Side-chain chemistry at a nanobody interface with YtxJ

A protein surface that mixes charged groups, exposed backbone and small nonpolar patches poses a problem of placement: a binder must cover the nonpolar atoms without burying polar ones that have no partner. The site considered here, on the bacillithiol system redox-active protein YtxJ from an Acidobacteriota bacterium, is such a surface. It brings together the target's R21 to P24, a largely helical stretch from P51 to S55, the neighbouring V56 to Y59, N90 and K91, and a helix bearing K113 and L115. All structures and binding outcomes described here are computed, and none has been measured.

Target sequence: MTTYQEIESKTKLEELIRSTREHPLLIFKHSNSCGISNRAFDEFQKYLDTPESASVGNYVIVVQNSREASDELERLTGIRHESPQAILVNKGKAIWSDSHMALKKGLLLDALKNLSL

Starting nanobody sequence: QVQLQESGGGLVQPGGSLRLSCTASESNFKGVGMGWYRQISGKERELVARILLVGSLTDYSDSVKGRFTITRDNTKNTVYLQMNSLKRGDTAVYYCNAVERRNGDLTTIWGQGTQVTVSS

Folding the sequences together gives this model.
């Protein structure tokens, strides 16, 4: 079972994006007052139970807890903000993203295949 | 905290080959990935090759694709970098790293580096 950490600041997010030069990250944007986001977050937790999830750093931005981190992720990646949203970041760039109802365990696992391209 | 043991550097002629190895010292190392990076004199450290330890997914810089191969031996917590068709531009200090997960956060541990010199 893989654990995750919450990104609660703009500074931590910037540090993490730079660190993708060494290791890829899957970043999940979550709105904890939204039913669609809560269902997607349950799917993200199922994804974390897989061995494949251990191949990346897994992080969460709860938009209500840090809008600055959410906005900075949009600025650094150029990916329009959505919630729920998942973004795979490698070498400082978003290499995959998806949002809303599509965010299921299987889609998150398939996203990791983008690391081998 | 894991420690890394690197070996295999040296002097080689253009077109030659070298094999680097890097071993993580703890028997229960549970890492996200291991990789090779290089610092060419006067430049920032750059990715050469890395391997994600789950799924054995590899990633290479464009400058080494087709010439370098990263492999792993899970039984020894060791990764290898086979460097073929070496060019003068490959001269650098090569660093192994390992990325480990601690309480959901990632940390990177670096080796001391090994010199690779490609010279005629």
């Amino acid at each position: 079972m893989t654990t995750y950490q919450e990104i609660e600041s703009k500074t931590k997010l910037e540090e993490l994006i730079r660190s993708t030069r060494e290791h890829p990250l899957l970043i999940f944007k979550h709105s904890n007052s939204c039913g669609i986001s809560n269902r997607a977050f349950d799917e993200f937790q199922k994804y974390l139970d897989t061995p494949e999830s251990a191949s990346v750093g897994n992080y969460v931005i709860v938009v209500q807890n840090s809008r600055e981190a959410s906005d900075e992720l949009e600025r650094l990646t150029g990916i329009r903000h959505e919630s729920p949203q998942a973004i795979l970041v490698n070498k400082g760039k978003a290499i995959w993203s998806d949002s809303h109802m599509a965010l299921k365990k299987g889609l998150l696992l398939d996203a990791l295949k983008n690391l081998s391209l | 905290q894991v420690q890394l043991q690197e070996s295999g550097g040296g002097l080689v002629q253009p077109g030659g080959s070298l094999r680097l190895s890097c071993t993580a010292s703890e028997s229960n190392f549970k890492g996200v990935g291991m990789g090779w990076y290089r610092q060419i004199s006067g430049k920032e450290r750059e990715l050469v090759a890395r391997i994600l330890l789950v799924g054995s997914l590899t990633d290479y810089s464009d400058s080494v694709k087709g010439r370098f191969t990263i492999t792993r031996d899970n039984t020894k917590n060791t990764v290898y970098l086979q460097m073929n068709s070496l060019k003068r531009g490959d001269t650098a200090v090569y660093y192994c790293n390992a990325v480990e997960r601690r309480n959901g956060d990632l940390t990177t541990i670096w080796g001391q580096g090994t010199q690779v010199t490609v010279s005629s």

Residues are numbered sequentially along each chain, not by an antibody scheme. Substitutions are always in the nanobody, and each variant is compared with the baseline, the best design up to that point.

The first variant combines G33I in CDR1 with V54I and G55I in CDR2, and is predicted to strengthen binding greatly. Neither glycine has a steady contact, whereas I33 rests against the target's H23 and I55 against its E52 and S55. I54 keeps the valine's contact with the target's A54 but gives up S55. The isoleucines plausibly fill empty space with nonpolar surface, although their separate shares are unknown. This variant becomes the baseline.

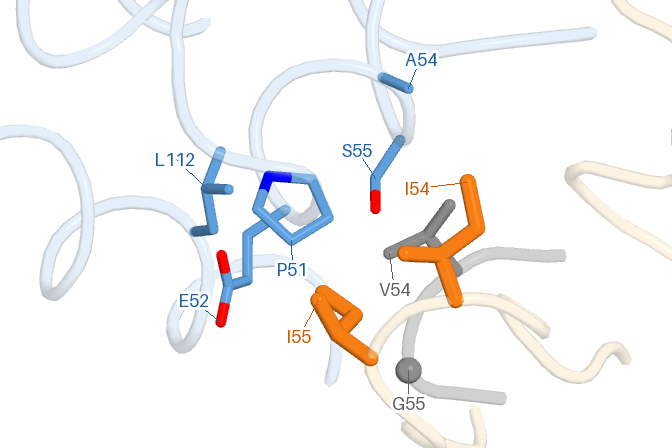
V54I and G55I beside the target's E52, A54 and S55, with old side chains in gray, new ones in orange and target residues in blue. Dashes in these pictures mark polar contacts in a single prediction; the text follows the consensus of the predictions, so the two can differ.

D59I in CDR2, together with D105S in CDR3, is predicted to weaken binding sharply. D59 forms a salt bridge with the target's K91, while isoleucine only grazes L115, and the nanobody's R50 also loses its hydrogen bond to the target's N90. Since serine preserves the aspartate's hydrogen bond to the target's Q5, the lost charge pair is the likelier cause.

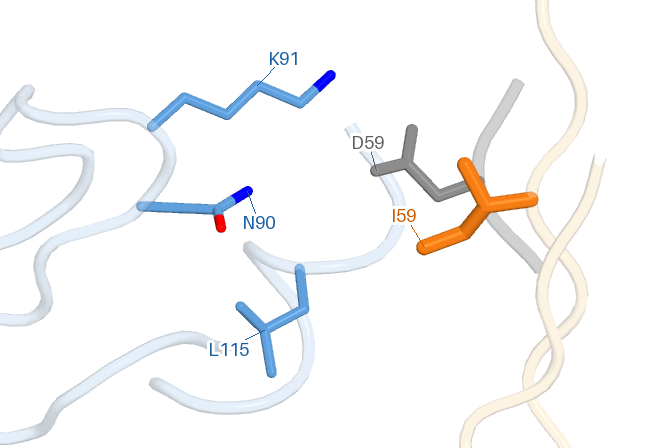
D59I with the target's N90, K91 and L115.

For I55G with R101K in CDR3, the predicted effect is strongly negative. The variant cannot be placed reliably on the target, so only its old contacts are known. Glycine removes the side chain that covers the target's E52 and S55. R101 donates hydrogen bonds to the backbone of the target's A54 and V56, an arrangement that lysine, despite its matching charge, may not reproduce without the broad guanidinium group.

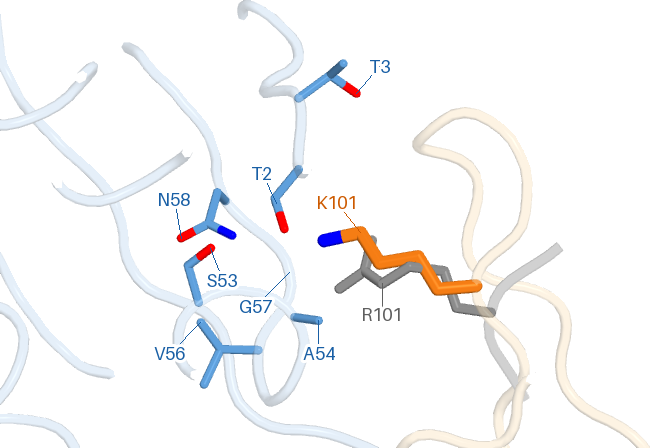
R101K near the target's A54, V56 and G57.

Introducing V99H and D105H into CDR3 is expected to hurt considerably. In the baseline, V99 lies against the target's H23 and D105 hydrogen-bonds to its Q5. No dependable binding geometry emerges for the variant; the bulkier rings may fit poorly at either position.

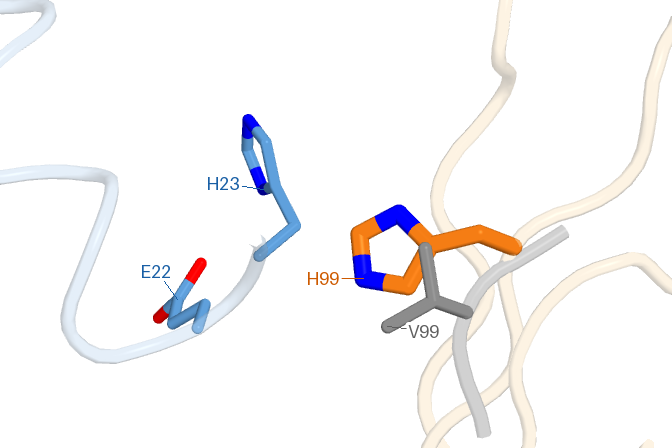
V99H beside the target's E22 and H23.

The pair I33V and R101Y is predicted to diminish binding substantially. The shorter valine only skims the target's E22 and H23. Tyrosine gives up the arginine's backbone hydrogen bonds in exchange for a faint contact with the target's T2, and the nanobody's T108 loses hold of E22. Both substitutions thus appear to loosen the fit.

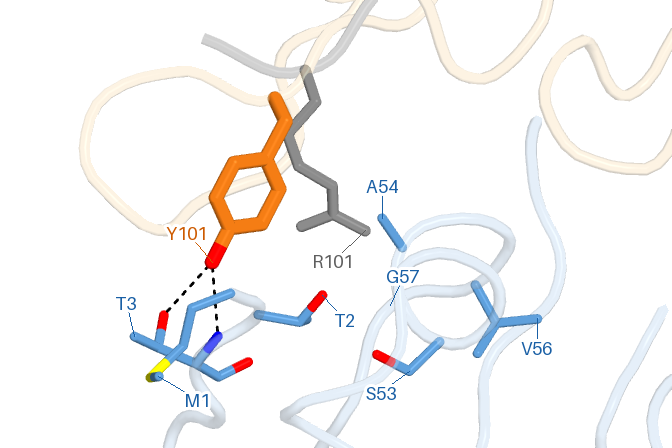
R101Y with the target's T2, A54 and V56.

G31I in CDR1 and T108V in CDR3 are together predicted to boost binding. Position 31 has no steady contact before or after, so any effect there is presumably indirect. Valine, similar in shape to threonine, stays against the target's E22 but cannot hydrogen-bond to it, which suggests that nonpolar contact suffices here. Nearby, the nanobody's D105 gains a hydrogen bond to the target's Y59, and L106 gains contact with its G57. Both substitutions enter the baseline.

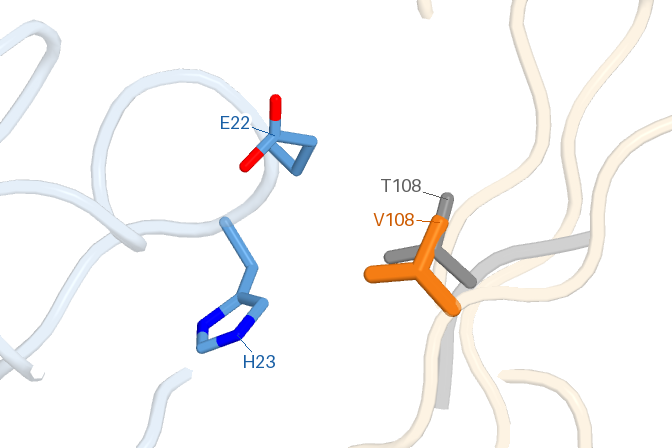
T108V beside the target's E22 and H23.

With I33T and the CDR3 substitution L106Y, the predicted effect is negative. Threonine makes only marginal contact with the target's H23. Tyrosine keeps the leucine's contacts with the target's H23, V56 and G57 and adds hydrogen bonds to the backbone of A54 and V56, but the nanobody's R101 loses its bonds to those same residues. The tyrosine seems to displace the arginine, so its new bonds may bring no net gain.

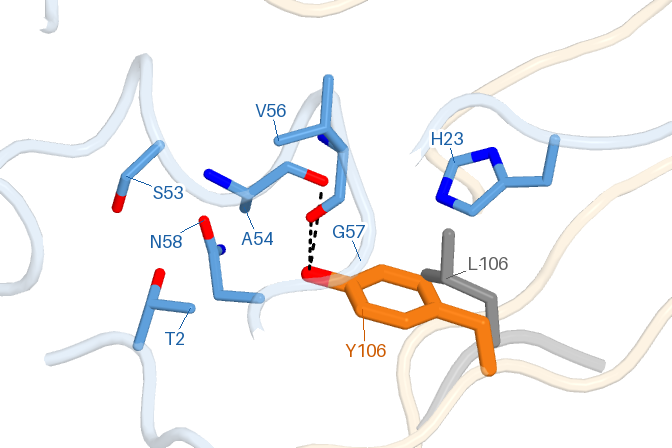
L106Y among the target's H23, A54, V56 and G57.

V32M in CDR1, combined with D105T, is expected to hurt. Methionine reaches the target's A54 more fully than valine does, but threonine loses the aspartate's hydrogen bond to the target's Y59 and merely brushes Q5. The added nonpolar contact may be too little to repay the polar loss.

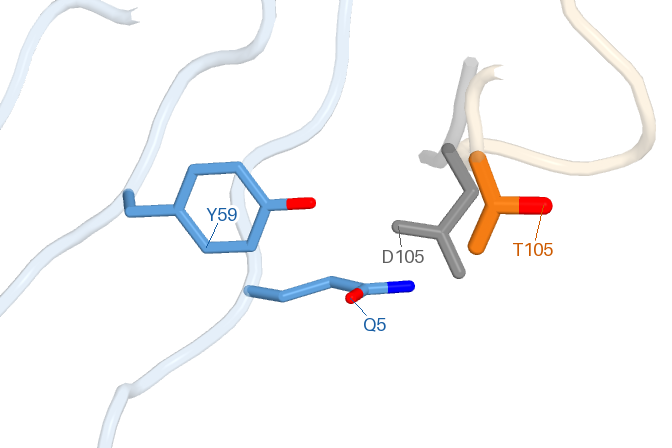
D105T with the target's Q5 and Y59.

A variant carrying I33L and V108H is predicted to weaken binding severely. The original residues meet the target's adjacent H23 and E22, respectively, and their replacement leaves no trustworthy model of the complex. Moving a branch point at one position and adding a polar ring at the other could each disturb this patch.

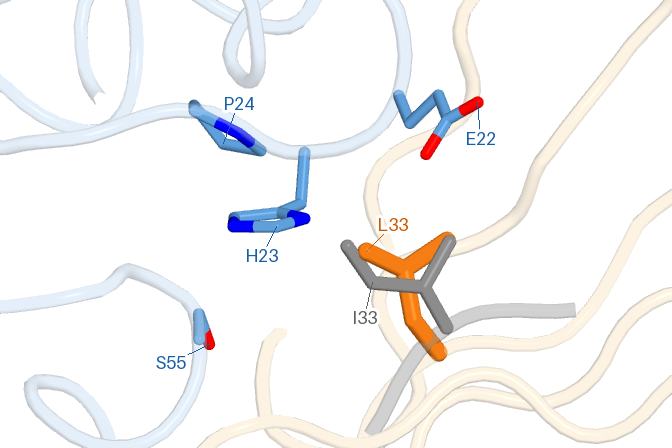
I33L near the target's E22, H23 and P24.

I33V, L57I in CDR2 and D105L are jointly predicted to diminish binding. Valine again falls short of the target's H23. I57 retains the target's L115 and S116 but not K113, while L105 lies against its Q5 and cannot replace the hydrogen bond to Y59. Each position loses something, so no single cause stands out.

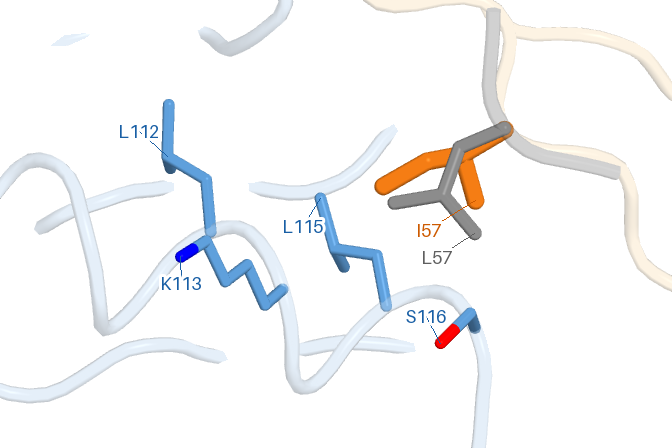
L57I beside the target's K113, L115 and S116.

The predicted effect of L57D with R101H and G104H, the latter two in CDR3, is markedly negative. H104 gains hydrogen bonds to the target's T3 and Q5, which glycine scarcely reaches. However, H101 lacks the arginine's backbone bonds, and D57 keeps only the target's S116, losing K113 and L115. The new bonds evidently do not compensate, and a carboxylate is probably a poor match for the nonpolar surface that leucine covers.

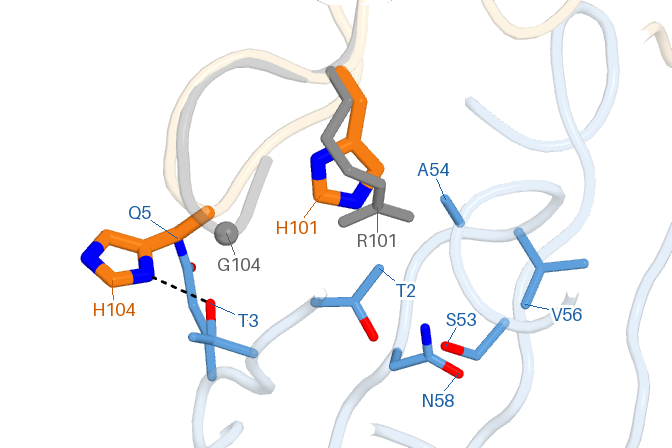
R101H and G104H with the target's T3, Q5, A54 and V56.

L52I in CDR2 with V99L is expected to hurt badly. L52 contacts the target's L115 and V99 its H23, and the variant finds no well-defined placement. Because both substitutions preserve hydrophobicity, the result suggests that shape matters at one or both positions.

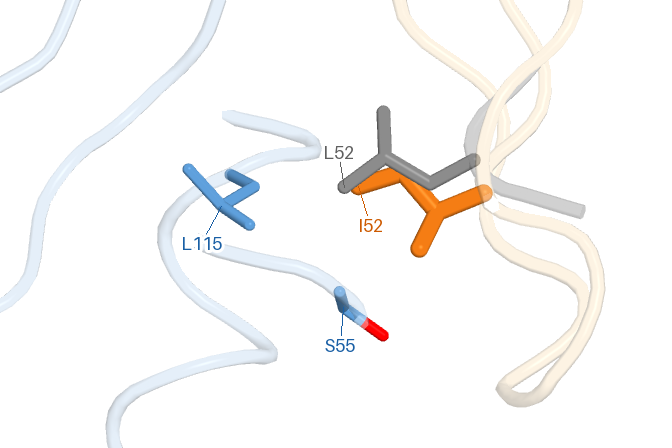
L52I with the target's S55 and L115.

Combining I33L with I54V is predicted to weaken binding. Leucine maintains contact with the target's H23, whereas V54 slips off its A54 and only lightly meets P51, E52 and S55. The contacts point to the shortened residue 54, although a cost from leucine cannot be excluded.

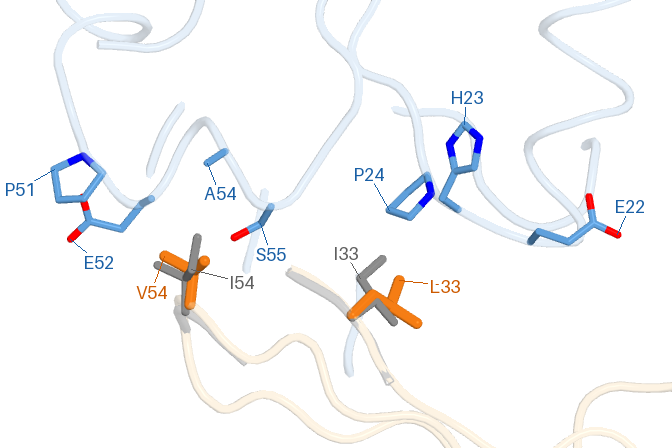
I33L and I54V near the target's H23, P51 and A54.

For I54V, L57T and N103Y in CDR3, the predicted effect is negative. V54 again makes only glancing contacts, and T57 keeps the target's S116 while losing K113 and L115. Tyrosine, like asparagine, hardly engages the target's T3. Reduced nonpolar coverage by CDR2 is the simplest reading.

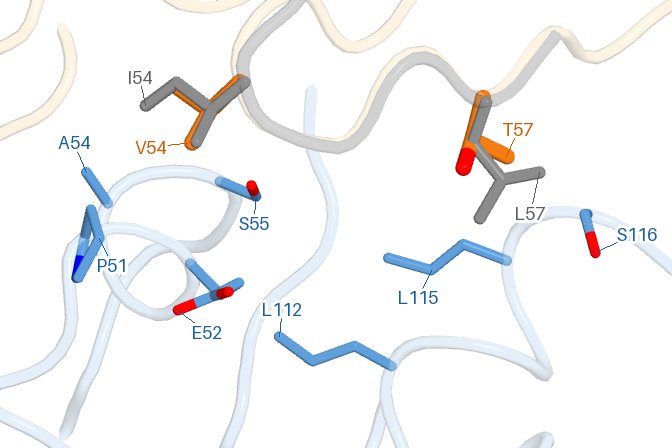
L57T and I54V with the target's A54, L115 and S116.

The CDR2 pair L53A and I54V is predicted to diminish binding greatly. V54 contacts the target's P51 in place of A54, while position 53 has no steady contact in either form. The contacts do not explain so large a loss; L53 may support the shape of the loop.

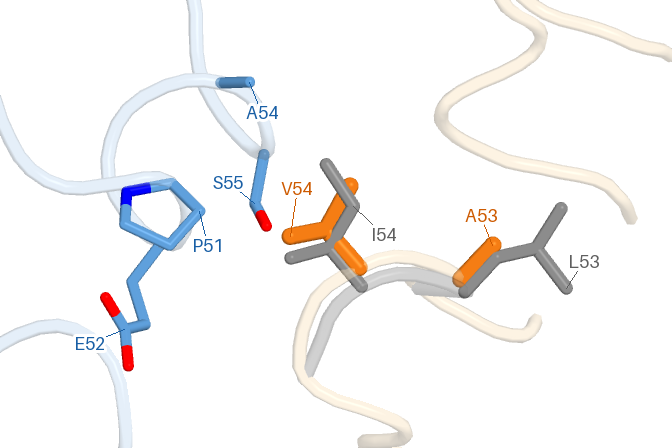
I54V and L53A near the target's P51 and A54.

R50S in CDR2 with R101M is expected to hurt a great deal. R50 hydrogen-bonds to the target's N90, and R101 to the backbone of its A54 and V56. Serine is much shorter than arginine and the methionine side chain has no donor, which may be why the complex cannot be modelled with confidence.

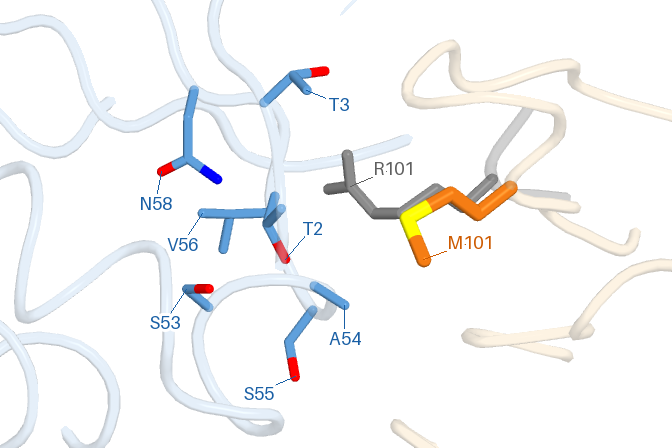
R101M laid onto the earlier design's pose, near the target's A54 and V56.

L57Y with L106T is predicted to leave binding essentially unchanged. Tyrosine covers the target's K113, L115 and S116 as leucine does. Threonine keeps the target's H23 but loses V56 and G57, and CDR3 adjusts, with G104 gaining a backbone hydrogen bond to Q5 as R101 loses its bond to V56. The substitutions may both be tolerated or may offset each other, and the baseline stands.

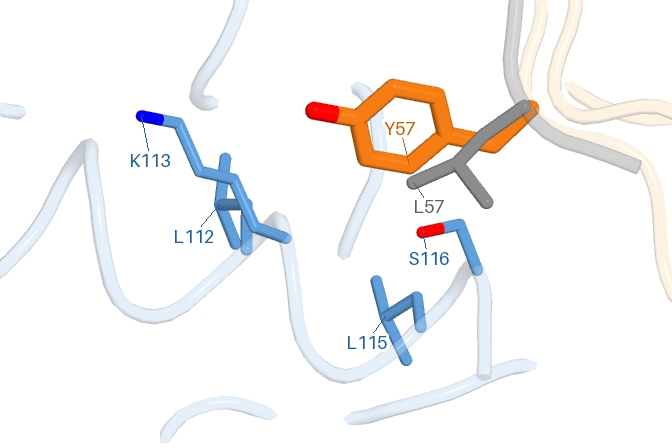
L57Y beside the target's K113, L115 and S116.

L52F and N103G together are predicted to strengthen binding. Phenylalanine retains the leucine's contact with the target's L115 and extends to P24, while the nanobody's I54 gains P51. Position 103 remains at the fringe of the target's T3, and D105 loses its bond to Y59, so that bond is not indispensable. A ring bridging two nonpolar residues is the likelier source of the gain, though glycine could alter CDR3 favorably. Both substitutions join the baseline.

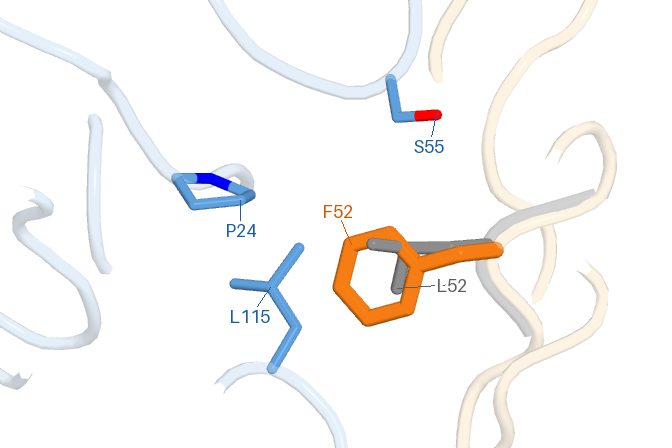
L52F with the target's P24, S55 and L115.

Reverting two CDR2 positions through I54V and I55G is predicted to weaken binding strongly. V54 keeps the target's P51 but loses A54, glycine abandons its E52 and S55, and the nanobody's L57 loses K113. Since I33 is still present, the result supports a contribution from these CDR2 isoleucines in their own right.

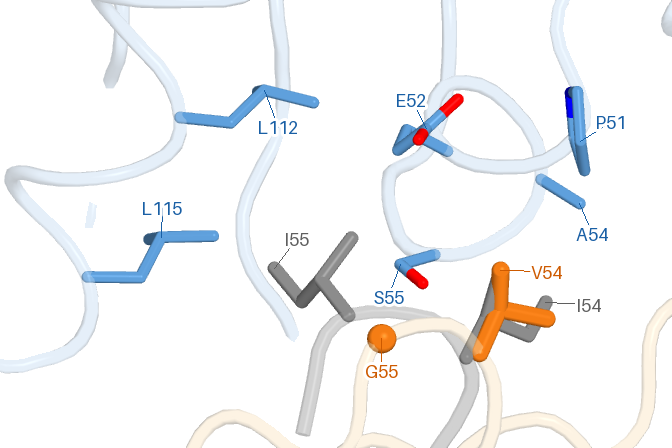
I54V and I55G with the target's P51, E52, A54 and S55.

The best design overall is the baseline reached with L52F and N103G, which also carries G31I, G33I, V54I, G55I and T108V. Its interface is modelled with confidence, and it is predicted to bind far more strongly than the starting nanobody.

Final nanobody sequence: QVQLQESGGGLVQPGGSLRLSCTASESNFKIVIMGWYRQISGKERELVARIFLIISLTDYSDSVKGRFTITRDNTKNTVYLQMNSLKRGDTAVYYCNAVERRGGDLTVIWGQGTQVTVSS

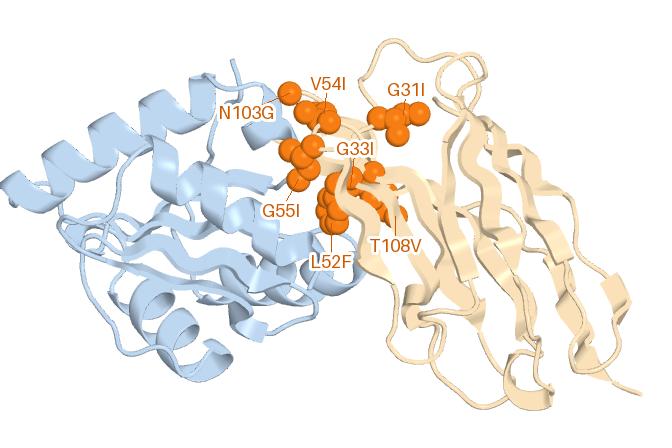
The whole final complex, with the target in pale blue, the nanobody in pale orange and side chains that differ from the start as orange spheres.

For this target, the predictions favor well-fitted nonpolar side chains alongside a few specific polar ones, with the caveat that every substitution is tested in combination. In the nanobody, they favor isoleucine at 33 and valine at 99 against the target's H23, valine at 108 against its E22, and isoleucines at 54 and 55 over its P51 to S55 stretch. Phenylalanine suits position 52, between the target's P24 and L115, and a large residue such as leucine or tyrosine suits 57, along the helix bearing K113. The favored polar residues are R101 for the backbone of the target's A54 and V56, D59 for its K91, R50 for its N90 and, less certainly, D105 near its Q5. The untested framework residues Y37 and W110 meet the target's R21 and E22.

The predictions argue against replacing R101, removing the charge at 59, shortening the side chains at 33 and 53 to 55, or placing small polar residues at 57 or histidine at 99 or 108. New hydrogen bonds appear to offer little when they come at the expense of established ones.